# Fitting a minibinder to ribosomal protein uS4

The binder covers a mostly helical surface of bacterial small ribosomal subunit protein uS4, where a stretch rich in arginine and lysine adjoins a patch of aromatic and polar side chains.

Target sequence: MNYTGPKVRLSRKLGVALTPKAERVMQKRSNPPGQHGGAQNNRKVSVYKRQLREKQLLRHFYNIQERQLRNYFRKASRFTGNTADTMLGLLESRLDAVVARSGIARTIFASRQNVVHGHILVNGKPVNIPSYHVKEGDVISVREKSRAQKNFIEALESAVNTPIYLELDKEKMSVMLISKPKREDIPVIKNADVSLVIEFYAR

Starting 74-residue binder: SEDEEEERWYLRQLRQLIRQAREVLGYIEETLDEGGDEEHLGYVEAFAEFAYQALAYFRITVRQFREFLRRRRQ

The binder's first two helices lie across target K49 to N63 and F109 to H117. All structures and binding changes described here are computational predictions, not experimental observations. Each trial makes several replacements in the reference, the best design so far, so their individual effects can only be inferred.

## Along the basic helix and around target F109

Trial 1 combines Y27->S, D37->S and A54->I. Binder Y27 hydrogen-bonds to target Q56 and R59, A54 rests on target F109, and loop residue D37 has no lasting contact. The replacements leave predicted binding about the same, and the reference stands. S27 bonds to target H60 instead, perhaps offsetting the lost bonds, while I54 stays against target F109.

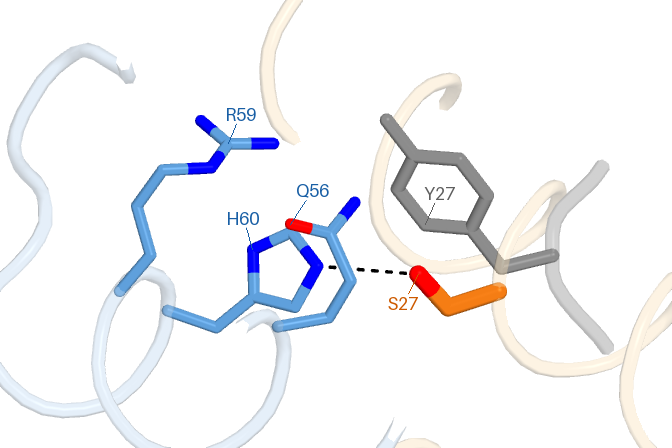
Y27->S beside target Q56, R59 and H60, with the old side chain gray, the new one orange and target residues blue. In every panel, a dashed line is a polar contact in that particular model; some don't hold up in repeat predictions, and the text doesn't count them.

Trial 2 makes Q20->M, T31->Q, G35->R and F50->T. Binder Q20 and T31 hydrogen-bond to target N63 and R53 respectively, F50 grazes target H60, and G35 has no partner. The variant is predicted to perform far worse than the reference. It has no reliable placement on the target, so contacts cannot explain the loss.

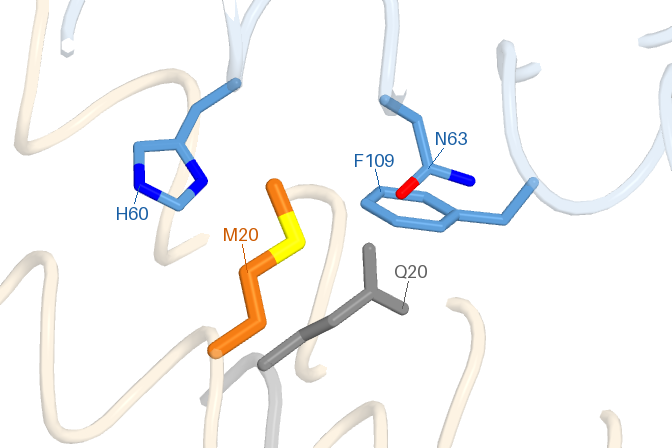
Q20->M with target H60, N63 and F109.

Trial 3 brings W9->Q, E39->D and Y57->Q. Binder W9 lies against target Q113 and H117, E39 pairs with target R50, and Y57 covers target F109, A110 and Q113. The modelled grip is tighter than before, and this variant becomes the reference.

Binder Q57 keeps the tyrosine's packing and adds a hydrogen bond to target Q113. As the binder shifts, its Q13 and T61 bond to target H117 and Q113 respectively. This polar network plausibly outweighs the faint contact left at Q9 and the salt bridge that the shorter D39 gives up.

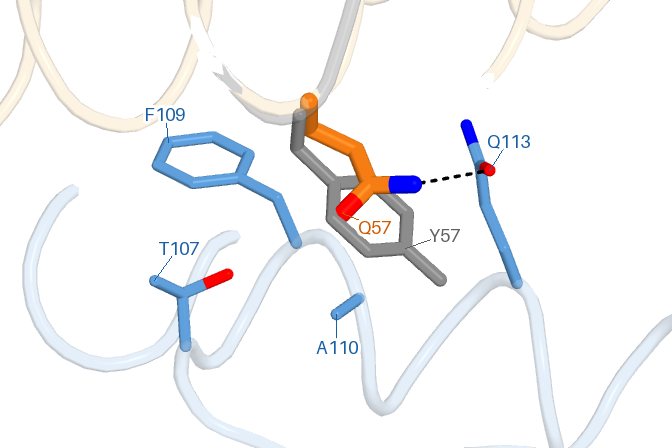
Y57->Q among target T107, F109, A110 and Q113.

Trial 4 tries L17->F, Q20->F and E29->A in the first helix. Binder L17 touches target F109, Q20 bonds to target N63, and E29 has no steady partner. These replacements make predicted binding much weaker. Both new rings reach target F109, and F20 also meets target H60, but the binder moves and its Y27 loses the bond to target R59. The added bulk may displace useful polar contacts.

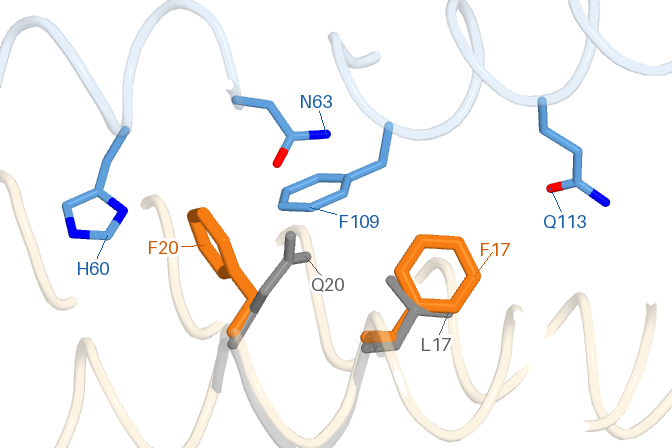
Q20->F and L17->F near target H60, N63, F109 and Q113.

Trial 5 alters the second helix with D39->N, F47->H and A54->L. Binder D39 makes no contact, F47 sits on target Q56 and L57, and A54 meets target F109. This form performs far worse than the reference in the prediction. L54 still meets target F109, but H47 retains only target L57, and binder Q13 and Y27 lose hydrogen bonds. A smaller, more polar ring may seat the helix less well.

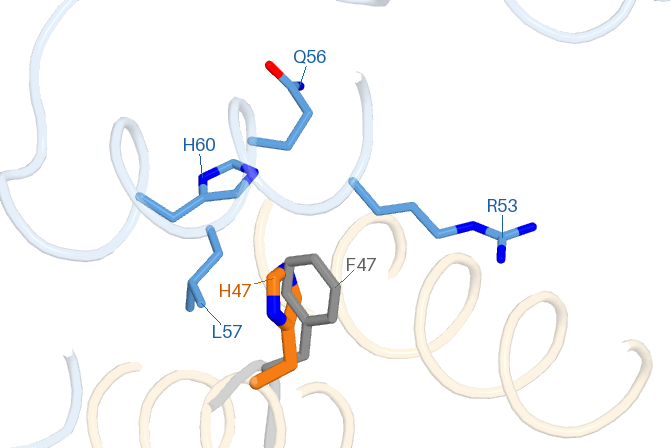
F47->H with target R53, Q56, L57 and H60.

Trial 6 introduces D37->N, L41->V and Q57->L. Of these, only binder Q57 engages the target, at F109, A110 and Q113. The computed grip is looser than before. Leucine preserves the packing but cannot hydrogen-bond to target Q113, which suggests that the amide matters here.

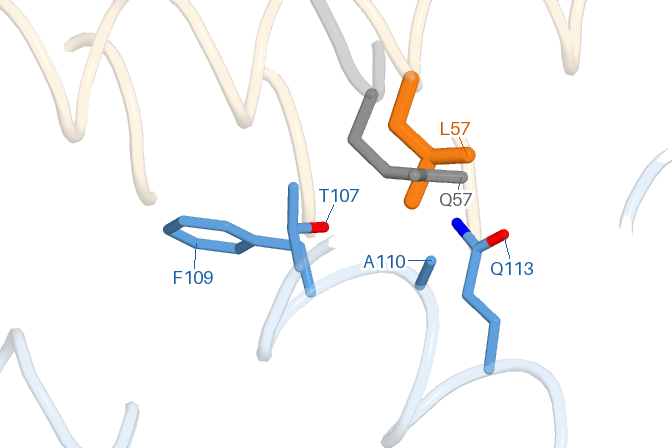
Q57->L against target T107, F109, A110 and Q113.

## The center, around target L57 and H60

Trial 7 makes L17->I, V24->H, L32->M and F50->Q. Binder L17 touches target F109, V24 touches target H60, and L32 has no partner. In this reference, binder F50 nestles against target L57, H60 and F61. The replacements make predicted binding much weaker. No dependable arrangement emerges, so it is only a guess that the polar newcomers spoil the central packing.

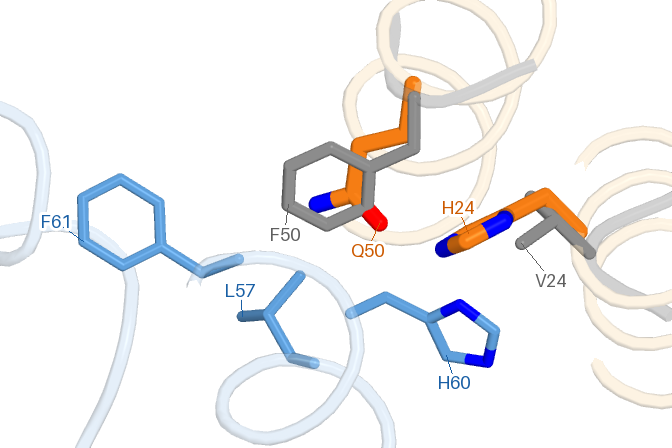
F50->Q and V24->H near target L57, H60 and F61.

Trial 8 combines I28->E, G36->F and F47->I. Binder I28 and G36 make no steady contact, whereas F47 rests on target Q56 and L57. The variant is expected to perform far worse than the reference. Its position on the target is uncertain. Losing the ring could be responsible, as could a new charge disturbing the binder's own fold.

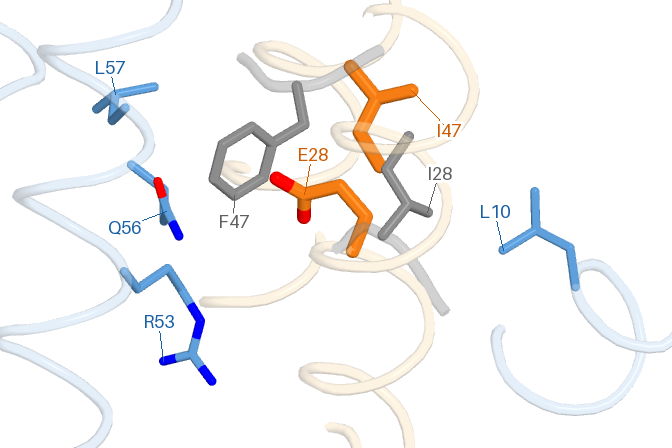
F47->I and I28->E with target R53, Q56 and L57.

## The flanks, at target H117 and R53

Trial 9 brings Q9->W, Q16->W, Q53->E and Q64->R. Binder Q9 only brushes target V116 and H117, as Q16 does target R112 and Q64 does target Q113. Binder Q53 lies on target T107 and F109. The predicted grip is tighter than before, and all four replacements carry forward.

W9 again covers target Q113 and H117, W16 spreads over target F109 and R112, R64 reaches target N151, and E53 keeps the earlier packing. Broad tryptophan rings probably turn glancing contacts into substantial ones, although binder Q20 loses its bond to target N63.

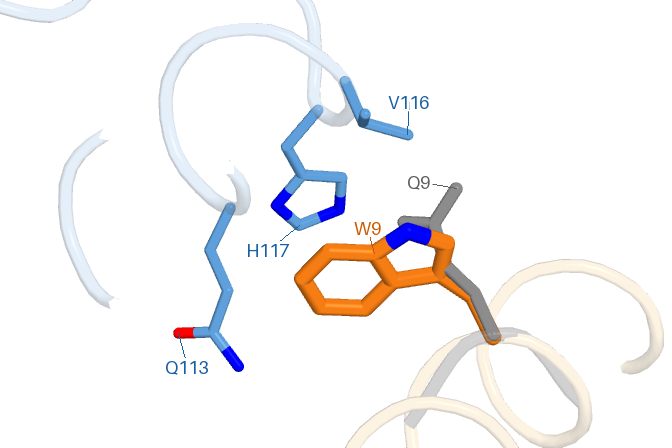
Q9->W beside target Q113, V116 and H117.

Trial 10 tries G26->R, Y27->D and A54->I. Binder G26 has no partner, Y27 bonds to target Q56 and R59, and A54 touches target F109. The replacements make predicted binding stronger, giving a new reference.

D27 forms a salt bridge with target R53 and hydrogen-bonds to target Q56 and H60, while binder E30 and T31 also engage that arginine. I54 remains on target F109, and R26 makes no contact. Since I54 also appeared in the neutral first trial, an acid facing this basic helix is the likeliest source of the gain.

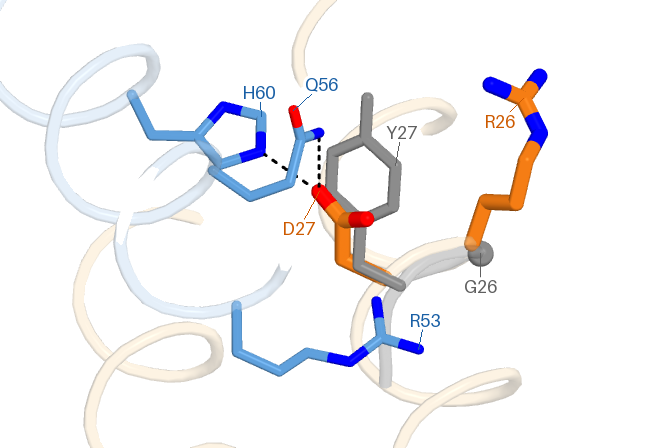
Y27->D and G26->R with target R53, Q56 and H60.

Trial 11 makes W9->Q, E34->F, F50->S and Q57->L. Binder W9 and Q57 both engage the patch around target Q113, E34 pairs with target K49 and R53, and F50 lies on target H60 and F61. This form is predicted to perform far worse than the reference. Q9 and S50 only skim the surface, F34 touches target K49 without salt bridges, and binder L57 loses target Q113. Losses across the interface probably add up.

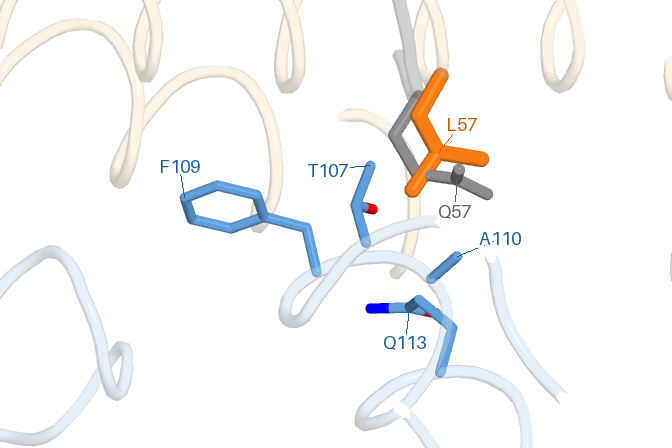
Q57->L near target T107, F109, A110 and Q113.

Trial 12 replaces acids through E23->K, E34->F and E53->N. Binder E23 pairs with target R59, E34 with target K49 and R53, and E53 rests on target T107 and F109. The modelled grip is far looser than before. K23 and N53 find no steady partner, and F34 moves to target E66 and F200. Lost charge complementarity is a likely cause.

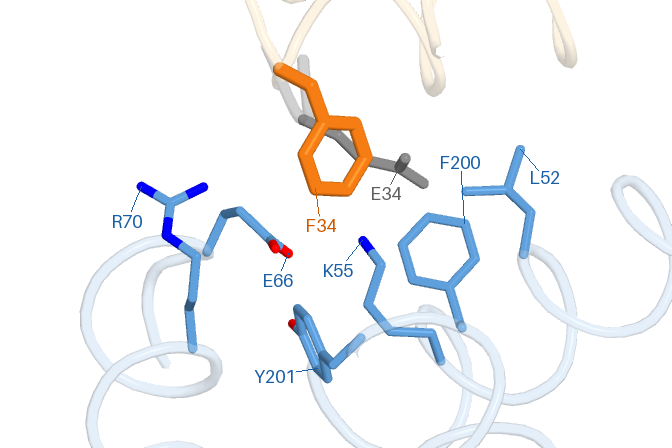
E34->F among target L52, K55, E66, R70, F200 and Y201.

## Across the binder's paired helices

Trial 13 introduces W9->N, E23->W and Y43->H. Binder W9 covers target Q113 and H117, E23 pairs with target R59, and Y43 lies along target R53, E54 and L57. The replacements make computed binding weaker. N9 bonds to the backbone of target V116, H43 bonds to target R53 and E54, and W23 leans on target R59. These contacts apparently cannot repay the salt bridges lost at binder positions 23 and 30 and the reduced packing elsewhere.

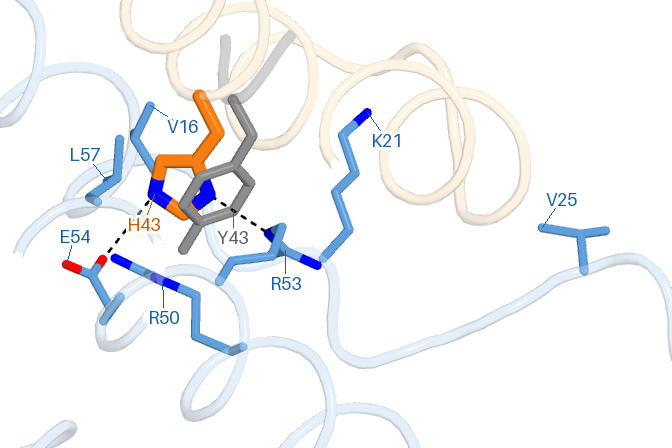
Y43->H with nearby target residues, including R50, R53, E54 and L57.

Trial 14 combines Y10->Q, E38->Q and I54->M. Binder Y10 grazes target H117, E38 has no partner, and I54 sits on target F109. The variant is expected to perform worse than the reference. Neither glutamine makes contact. M54 still meets target F109, but binder W16 leaves that ring, so the longer methionine may unsettle its neighbors' packing.

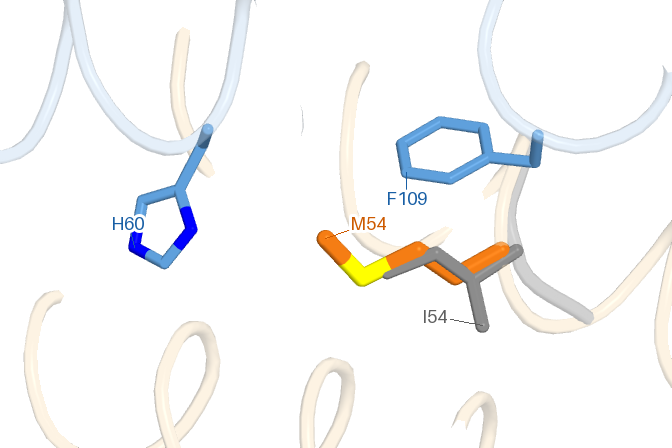
I54->M beside target H60 and F109.

Trial 15 tries E23->L, D27->S and T31->D. Binder E23 pairs with target R59, D27 engages target R53, Q56 and H60, and T31 bonds to target R53. The predicted grip is looser than before. S27 keeps the hydrogen bonds and D31 pairs with target R53, but binder positions 23, 27 and 30 lose their salt bridges. Where the acids sit appears to matter.

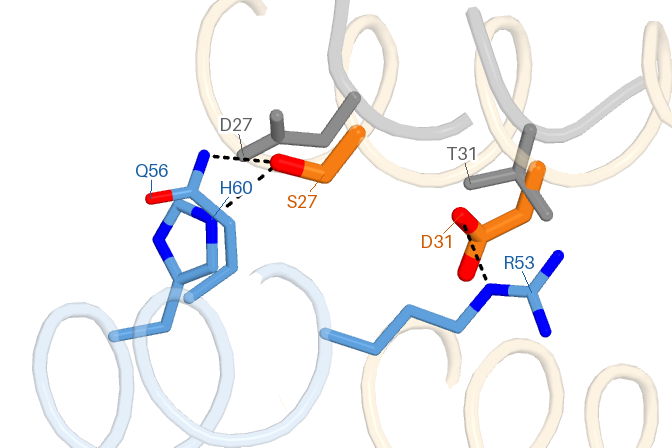
D27->S and T31->D near target R53, Q56 and H60.

Trial 16 makes W9->D, A46->W and F47->V. Binder W9 rests on target Q113 and H117, A46 brushes target L57, and F47 spans target R53, Q56, L57 and H60. The replacements make predicted binding much weaker. W46 settles on target L57, but V47 keeps only target H60, and D9 scarcely reaches target H117. Bulk next door seems a poor substitute for the missing rings.

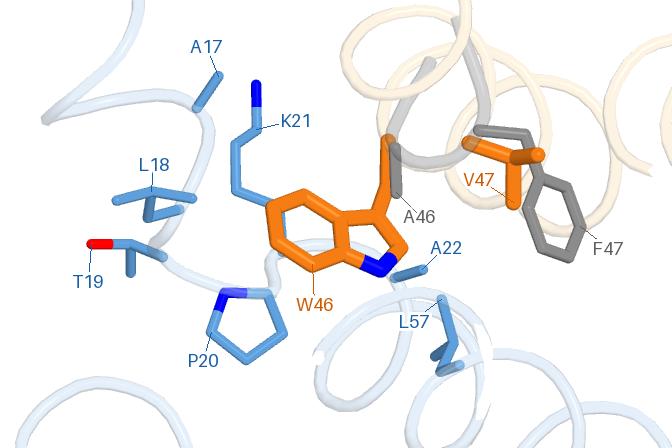
F47->V and A46->W with target L57 and A17 through A22.

## What the uS4 surface asks of a binder

The best design comes from trial 10 and is predicted to bind far better than the start, with a confidently modelled interface. It carries Q16->W, G26->R, Y27->D, E39->D, Q53->E, A54->I, Y57->Q and Q64->R, with W9 restored.

Final sequence: SEDEEEERWYLRQLRWLIRQAREVLRDIEETLDEGGDEDHLGYVEAFAEFAYEILAQFRITVRRFREFLRRRRQ

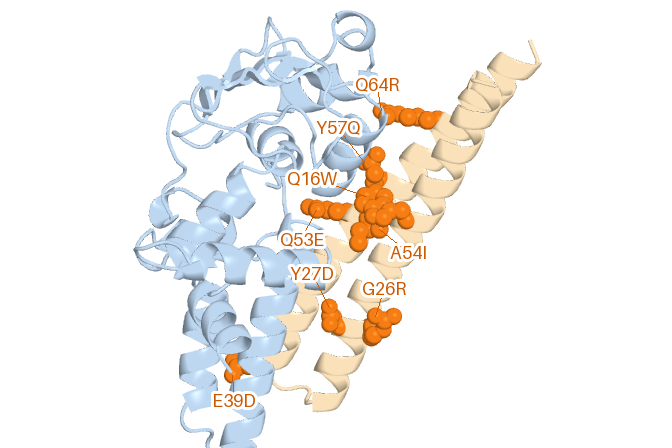
The final complex, with the target pale blue, the binder pale orange and side chains that differ from the start as orange spheres.

The predictions favor acids at binder positions 23, 27, 30 and 34, facing target K49, R53 and R59. Beside them, they favor the binder's aromatic Y43, F47 and F50 over the surface around target L57 and H60. At the patch from target F109 to H117, they favor broad packing by binder W9 and W16, a compact hydrophobic residue such as I54, and hydrogen bonds to target Q113 from binder Q13, Q57 and T61. Position 9 has some latitude, since glutamine there accompanies one predicted gain.

The changes to avoid are removing those acids, shrinking the central rings or making them polar, putting leucine at binder position 57, and crowding positions 17 and 20 with phenylalanines. Each lesson rests on grouped replacements, so the overall pattern is better supported than any single choice.